# Mutating an antibody Fv against a THUMP domain

The target is the THUMP domain of a probable tRNA sulfurtransferase from Bacillus velezensis.

Target sequence: EEICSLLKNIFGIQSFSLAIKCESKLEDIKKTALAAIEGEYKPGNTFKVETKRAYKQFELDTNAMNAEIGGHILKNTDGLTVDVKHPDIPLRIEIREEATFLTIRN

Starting Fv, numbered sequentially along each chain: VH: EVQLVQSGAEVKKPGASVKVSCKASGYTFTFSTDHWVRQAPGQGLEWIGGIIQDSGNTFYRRKFQGRVTMTADTSTSTVYMELSSLRSEDTAVYYCARANTSLDAMEYWGQGTLVTVSS VL: DVQVTQSPSSLSASVGDRVTITCRSSESIDDDFVENEVSWYLHKPGKAPQLLIYEADYRVSGVPDRFSGSGSGTDFTLTISSLQPEDFATYYCQQGEGTTYTFGQGTKVEIK

Predicted starting complex, target first:
Amino acid sequence: EEICSLLKNIFGIQSFSLAIKCESKLEDIKKTALAAIEGEYKPGNTFKVETKRAYKQFELDTNAMNAEIGGHILKNTDGLTVDVKHPDIPLRIEIREEATFLTIRN
Amino acid sequence: EVQLVQSGAEVKKPGASVKVSCKASGYTFTFSTDHWVRQAPGQGLEWIGGIIQDSGNTFYRRKFQGRVTMTADTSTSTVYMELSSLRSEDTAVYYCARANTSLDAMEYWGQGTLVTVSS
Amino acid sequence: DVQVTQSPSSLSASVGDRVTITCRSSESIDDDFVENEVSWYLHKPGKAPQLLIYEADYRVSGVPDRFSGSGSGTDFTLTISSLQPEDFATYYCQQGEGTTYTFGQGTKVEIK
Repeated sequence: EEICSLLKNIFGIQSFSLAIKCESKLEDIKKTALAAIEGEYKPGNTFKVETKRAYKQFELDTNAMNAEIGGHILKNTDGLTVDVKHPDIPLRIEIREEATFLTIRN
Repeated sequence: EVQLVQSGAEVKKPGASVKVSCKASGYTFTFSTDHWVRQAPGQGLEWIGGIIQDSGNTFYRRKFQGRVTMTADTSTSTVYMELSSLRSEDTAVYYCARANTSLDAMEYWGQGTLVTVSS
Repeated sequence: DVQVTQSPSSLSASVGDRVTITCRSSESIDDDFVENEVSWYLHKPGKAPQLLIYEADYRVSGVPDRFSGSGSGTDFTLTISSLQPEDFATYYCQQGEGTTYTFGQGTKVEIK
């Protein structure tokens, strides 16, 4: 779910990025990440996956999550490549026990 | 608790390939990332790459891309690293390591496998 | 790939000395989101590496209190507050970025 409009009206928030929410389960995160990228990318775009895990009991560690999600996206898209320094699409994934939040801009 | 036992030492000629195995045992069945790290004589530790056991996805240091293949057999809790087109500078002790997912770090290590590449 | 440099490359010390080893990475990209993926390992000849510190400053269970880690950004430190005979070894920092890991070149701690 996107919560951008709600956060905009809260006093004290100066900037934020749209977040997509899913369950903190690997298959849900893979599906959500792919769907988010598919709705955004153009052939020739580059991307980078960055994972932050507040939920330390999650089954994959940070580096493995980056590899798993990045691999899943590459396997299921055409014309995307990885650029770890200056990606067109910086995919960020924050895994918490209650839910996972993905952003694909800023 | 978790123990990683590697296959024995190997002697190879330049241009050959080597395949090292790493079998996990113990009471904890954690499906996480397994890594390979080597140390050449007089050198420091060098990360080669890793594999996610459940998916089979691999990620390698660019230096080894094209020469290394990592595979996993989850039914036997064994991972493999194959390094091809061997050169003398590939002489090293090769370690497997298993990440502890809670720590984001390589907590469990095999005993090491000496691979010697000589004419 | 990120380059990781340790300082010093070697040092000589006596039992009881305070030892400080530093680890510096060449890059610190997206620090606001991804934090401190730095680990410290101890390695003795003929033995497997041993994890001491994870996430820059957390000690692994069973590692003596004399070991501590600190730092952020590009600069990290391992401190041994009172060196013991079993601490003479080579120490490595390791930094993770994306899907890769990079070890520092190592710091050999030798008996004086």

All structures and effects described here are computed predictions, and none has been confirmed by experiment.

Step 1. Q: What does VL Asp32→Glu, in CDR-L1, do to the starting design? A: It is predicted to strengthen binding. The aspartate has no stable partner, while the longer glutamate just reaches target Lys52. The benefit may be indirect: VH Thr33 gains a hydrogen bond to target Asp61, VL Glu35 a salt bridge to target Lys56, and VH Ser32 contact with target Leu60. This design becomes the template, the best so far and the base for further mutations.

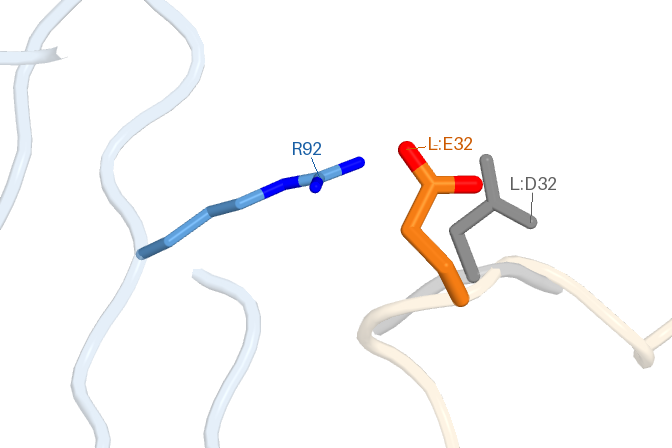
VL Asp32→Glu is shown with target Arg92, with the old side chain gray, the new one orange and the target blue. Throughout, dashed lines are the polar contacts of just the one model drawn; the text goes by what most predictions agree on, which may be fewer bonds.

Step 2. Q: How does VH Asn57→Val fare in CDR-H2? A: Predicted binding is essentially unchanged, so the template stays. Asparagine donates a hydrogen bond to target Glu68, whereas valine rests against target Ala67 and Glu68. Nonpolar contact with this helix may make up for the lost bond.

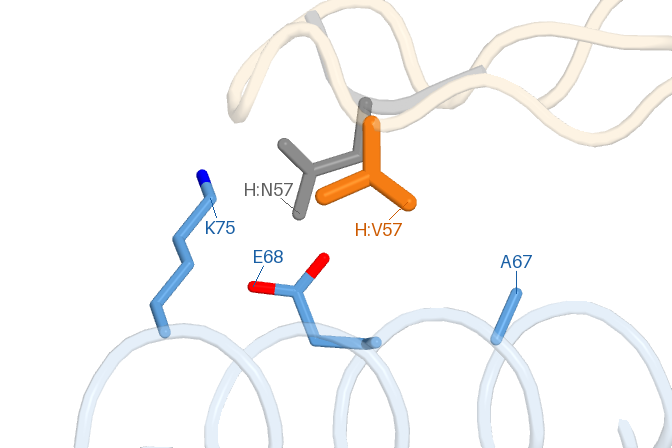
VH Asn57→Val is shown with target Ala67, Glu68 and Lys75.

Step 3. Q: What follows from pairing VH Ser32→Asn with VL Asp31→Ala? A: The pair is expected to hurt and is dropped. Asparagine loses the serine's contact with target Leu60, and alanine cannot keep the aspartate's salt bridge to target Arg92. The missing charge pair is a plausible cause, though neither mutation is tested alone.

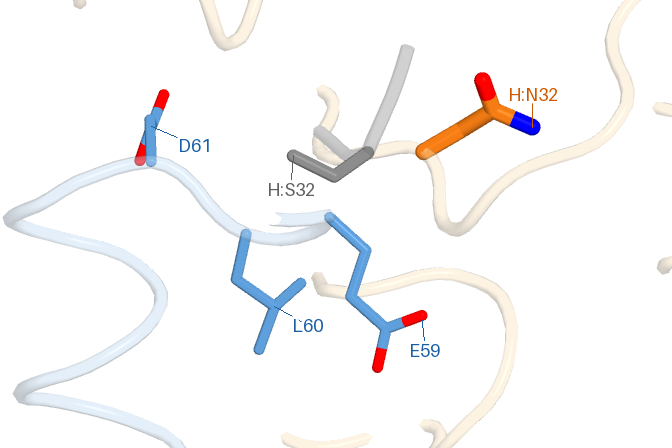
VH Ser32→Asn appears with target Glu59, Leu60 and Asp61.

Step 4. Q: What happens with VL Glu97→Asp in CDR-L3? A: Predicted binding is sharply reduced. Glutamate brushes target Lys48 and Asn63, while the shorter aspartate holds no lasting contact. Elsewhere, VH Ser102 loses its hydrogen bond to the backbone of target Lys56. Reach may matter, but such light contacts hardly explain so large an effect.

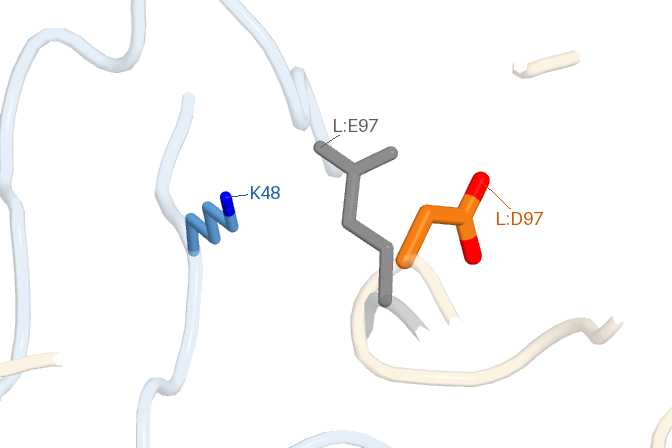
VL Glu97→Asp is drawn with target Lys48.

Step 5. Q: How do VH Ser32→Arg and VH Asp104→Ser act together? A: They are predicted to weaken binding greatly. The CDR-H3 aspartate forms a salt bridge with target Arg53 and hydrogen bonds to the side chain and backbone of target Thr62; serine only grazes target Arg53 and Asp61. Losing that network probably matters, although the new arginine also gives up contact with target Leu60.

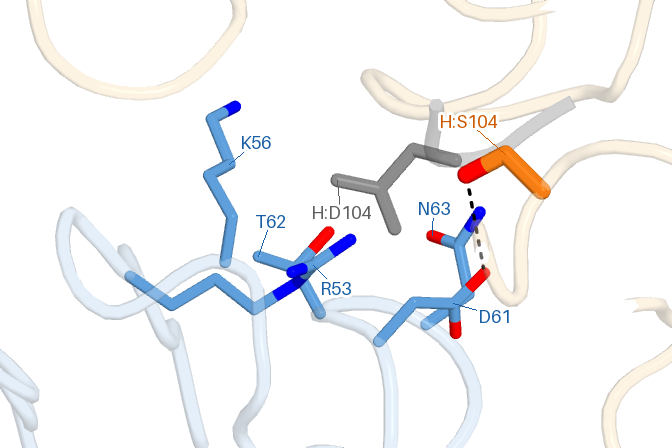
VH Asp104→Ser is shown with target Arg53, Asp61 and Thr62.

Step 6. Q: What is the effect of VL Thr99→Leu? A: It is predicted to be very harmful. Both side chains lie against target Asn66 and Ala67, so leucine finds no new partner. Meanwhile VL Glu35 loses its salt bridge to target Lys56, and VL Phe33 its contact with target Thr51. The extra bulk may shift how the Fv sits.

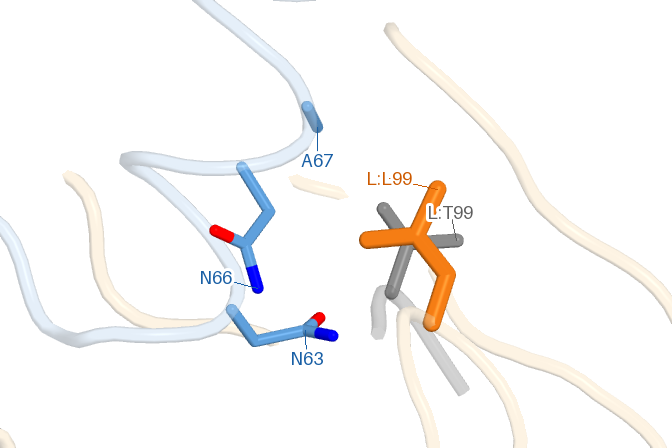
VL Thr99→Leu appears with target Asn63, Asn66 and Ala67.

Step 7. Q: What comes of adding a methyl group through VH Ser55→Thr? A: Predicted binding is reduced. Threonine keeps the hydrogen bond to target Glu68 and adds packing there, so the local contacts do not explain the result. Changes elsewhere, such as VL Phe33 leaving target Ile93, may contribute.

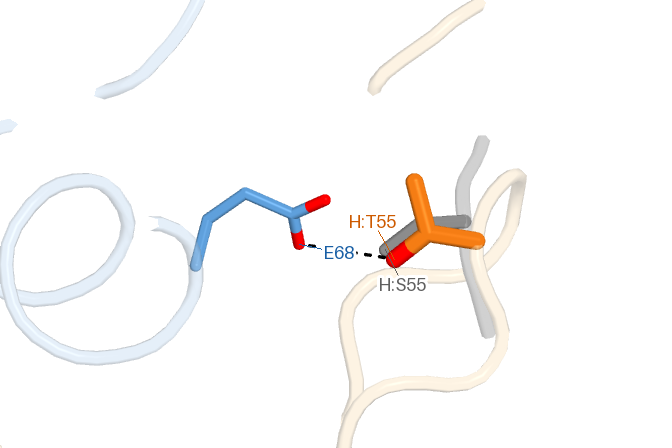
VH Ser55→Thr is drawn with target Glu68.

Step 8. Q: How does VL Glu32→Met compare with the template? A: It is expected to hurt badly. Either residue only skims target Lys52. VH contacts with target Leu60 and Asp61 disappear, but they also do so harmlessly in step 2, leaving the cause unclear. Since glutamate outdoes both aspartate and methionine, length and negative charge may both count.

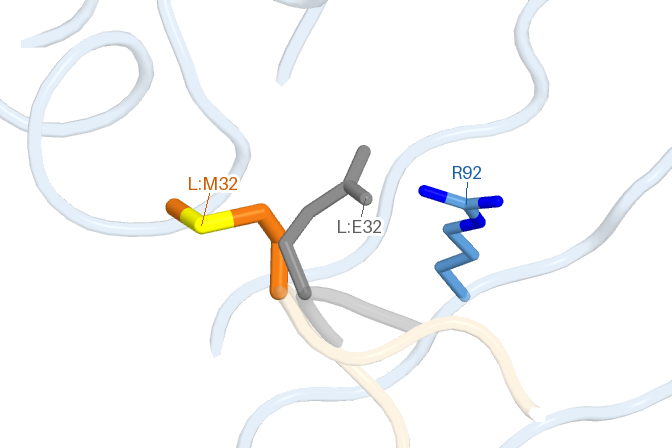
VL Glu32→Met is shown with target Arg92.

Step 9. Q: What do VH Thr101→Pro and VH Ser102→Glu do in CDR-H3? A: They are predicted to be harmless, without displacing the template. Proline preserves the backbone hydrogen bond to target Arg53 and contact with target Asp61, while trading target Leu60 for Glu59. Glutamate leans on target Gln57, replacing serine's hydrogen bonds to that residue and the target Lys56 backbone. The retained backbone bond may explain the tolerance.

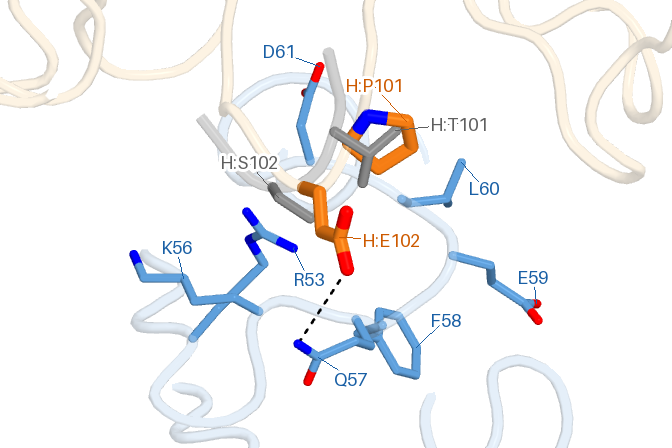
VH Thr101→Pro and VH Ser102→Glu appear with target Arg53 and Lys56 through Asp61.

Step 10. Q: How does VH Ser55→Gly fare alongside VH Phe59→Ile? A: This combination is predicted to weaken binding severely. Glycine has no hydroxyl to keep serine's hydrogen bond to target Glu68, while isoleucine, like phenylalanine, touches target Ala67. The lost bond, a looser loop or the missing ring could each be responsible.

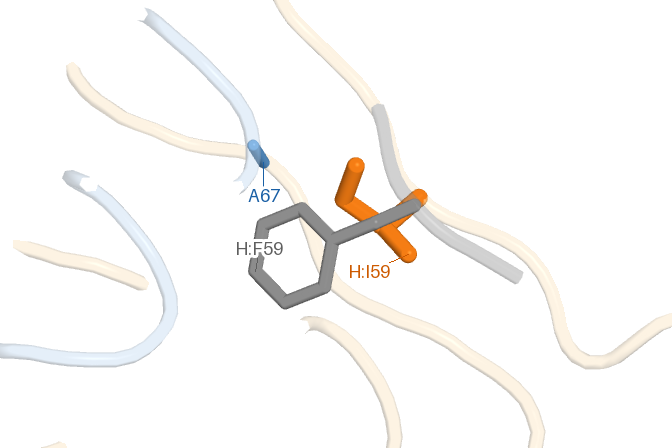
VH Phe59→Ile is drawn with target Ala67.

Step 11. Q: What happens when VH Asp104→Thr joins VL Phe33→Trp? A: Predicted binding is greatly reduced, and the Fv cannot be placed reliably. In the template, the aspartate holds target Arg53 and Thr62, and the phenylalanine lies across two target strands, Glu50 to Lys52 and Arg92 to Glu94. Lost charge or an oversized ring might be at fault, but the new contacts are unknown.

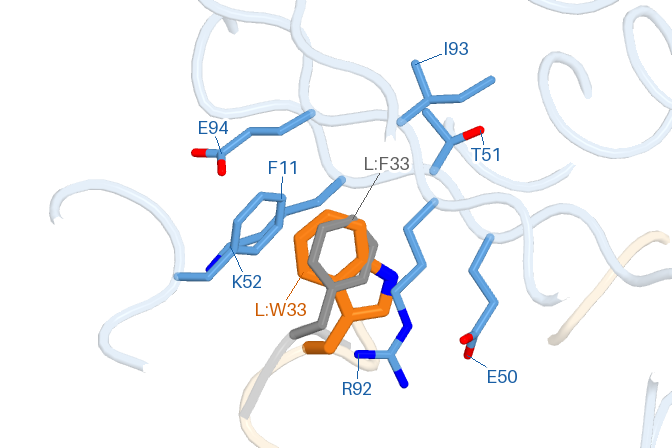
VL Phe33→Trp is shown with target Glu50 through Lys52 and Arg92 through Glu94.

Step 12. Q: What results from VH Thr33→Gly with VL Glu35→Arg? A: The pair is predicted to be strongly harmful. Glycine gives up threonine's hydrogen bond to target Asp61 and its contact with target Ala64. Glutamate touches target Lys52 and pairs with target Lys56, whereas arginine turns to target Thr62 and Asn63. The lysines may repel it, though the two mutations' effects cannot be separated.

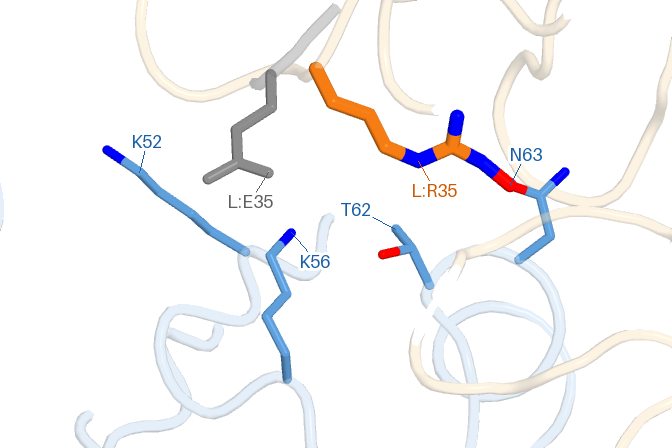
VL Glu35→Arg appears with target Lys52, Lys56, Thr62 and Asn63.

Step 13. Q: What results from VH Ala99→Val with VL Gly98→Tyr? A: Predicted binding is improved, and both mutations enter the template. Valine packs against target Asp61, which alanine scarcely reaches. Tyrosine keeps glycine's backbone hydrogen bonds to target Asn63 and Asn66, and its side chain covers target Lys48, Val49, Asn66, Val82 and Val84. Burying this valine-rich patch plausibly helps, but neither mutation can be credited alone.

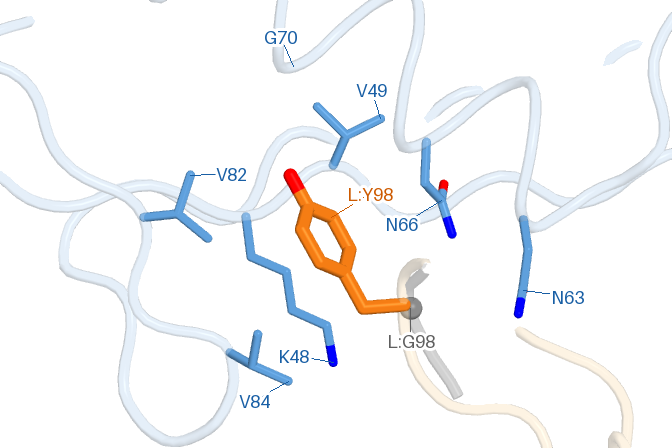
VL Gly98→Tyr is drawn with target Lys48, Val49, Asn63, Asn66, Val82 and Val84.

Step 14. Q: How does the new template respond to VL Glu35→Asp? A: Predicted binding is about the same, and the mutation is not kept. Glutamate's salt bridge to target Lys56 gives way to glancing contact with target Lys52 and Lys56. That bridge seems dispensable, perhaps because VL Glu55 also pairs with target Lys56.

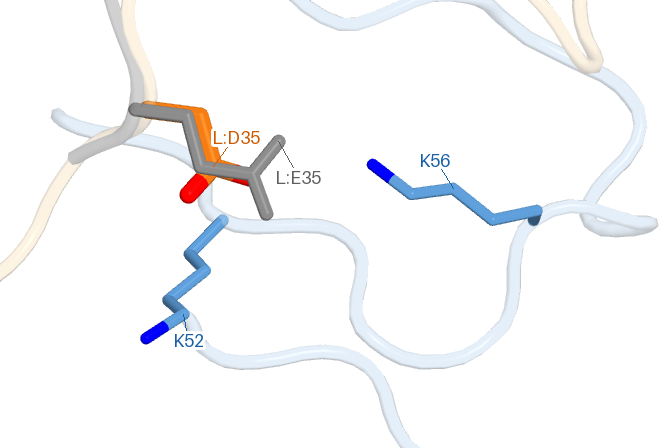
VL Glu35→Asp is shown with target Lys52 and Lys56.

Step 15. Q: What does VH Ser102→Arg do? A: It is expected neither to help nor to hurt, so the template stands. Serine now only brushes target Arg53, Lys56 and Gln57, and arginine meets the latter two just as lightly. As in step 9, the position appears permissive.

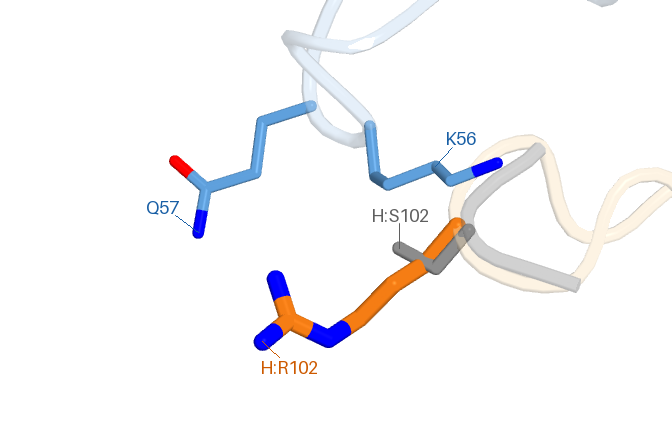
VH Ser102→Arg appears with target Lys56 and Gln57.

The best design is the template from step 13, carrying VL Asp32→Glu, VH Ala99→Val and VL Gly98→Tyr. Its predicted binding is greatly improved over the start, and its interface is modelled with confidence.

Final Fv: VH: EVQLVQSGAEVKKPGASVKVSCKASGYTFTFSTDHWVRQAPGQGLEWIGGIIQDSGNTFYRRKFQGRVTMTADTSTSTVYMELSSLRSEDTAVYYCARVNTSLDAMEYWGQGTLVTVSS VL: DVQVTQSPSSLSASVGDRVTITCRSSESIDDEFVENEVSWYLHKPGKAPQLLIYEADYRVSGVPDRFSGSGSGTDFTLTISSLQPEDFATYYCQQGEYTTYTFGQGTKVEIK

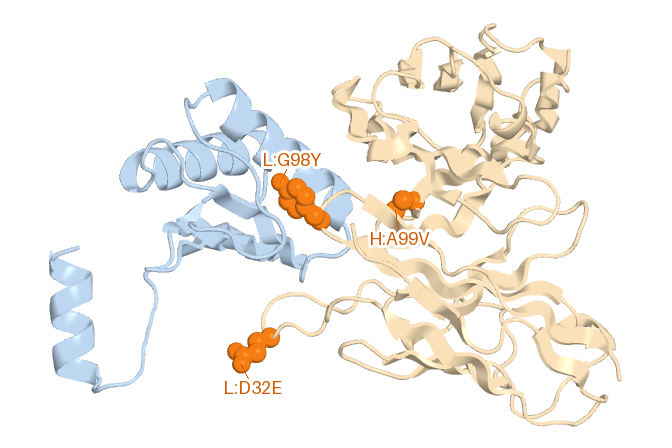
The whole final complex shows the target in pale blue and the Fv in pale orange, with side chains that differ from the start as orange spheres.

What does this target want from a binder? The predictions favor acidic side chains facing its basic residues: VH Asp104 at target Arg53, VL Asp31 at target Arg92, and VL Glu35 and VL Glu55 at target Lys56. They favor a design with VL Phe33 across the target's strands, VL Tyr98 over its valine-rich patch and VH Val99 against target Asp61. Small hydroxyl-bearing residues suit the target helix and its edge, namely VH Thr33, VH Ser55 and VL Thr99. Glutamate is preferred at VL 32 and VL 97, despite sparse contacts.

The predictions argue against shortening either of those glutamates, placing methionine at VL 32, or enlarging VL Thr99 or VH Ser55. Removing the charge of VH Asp104 or VL Asp31, or reversing that of VL Glu35, also looks risky, though the evidence comes from paired mutations. VH positions 57, 101 and 102 appear to leave the most room for variation.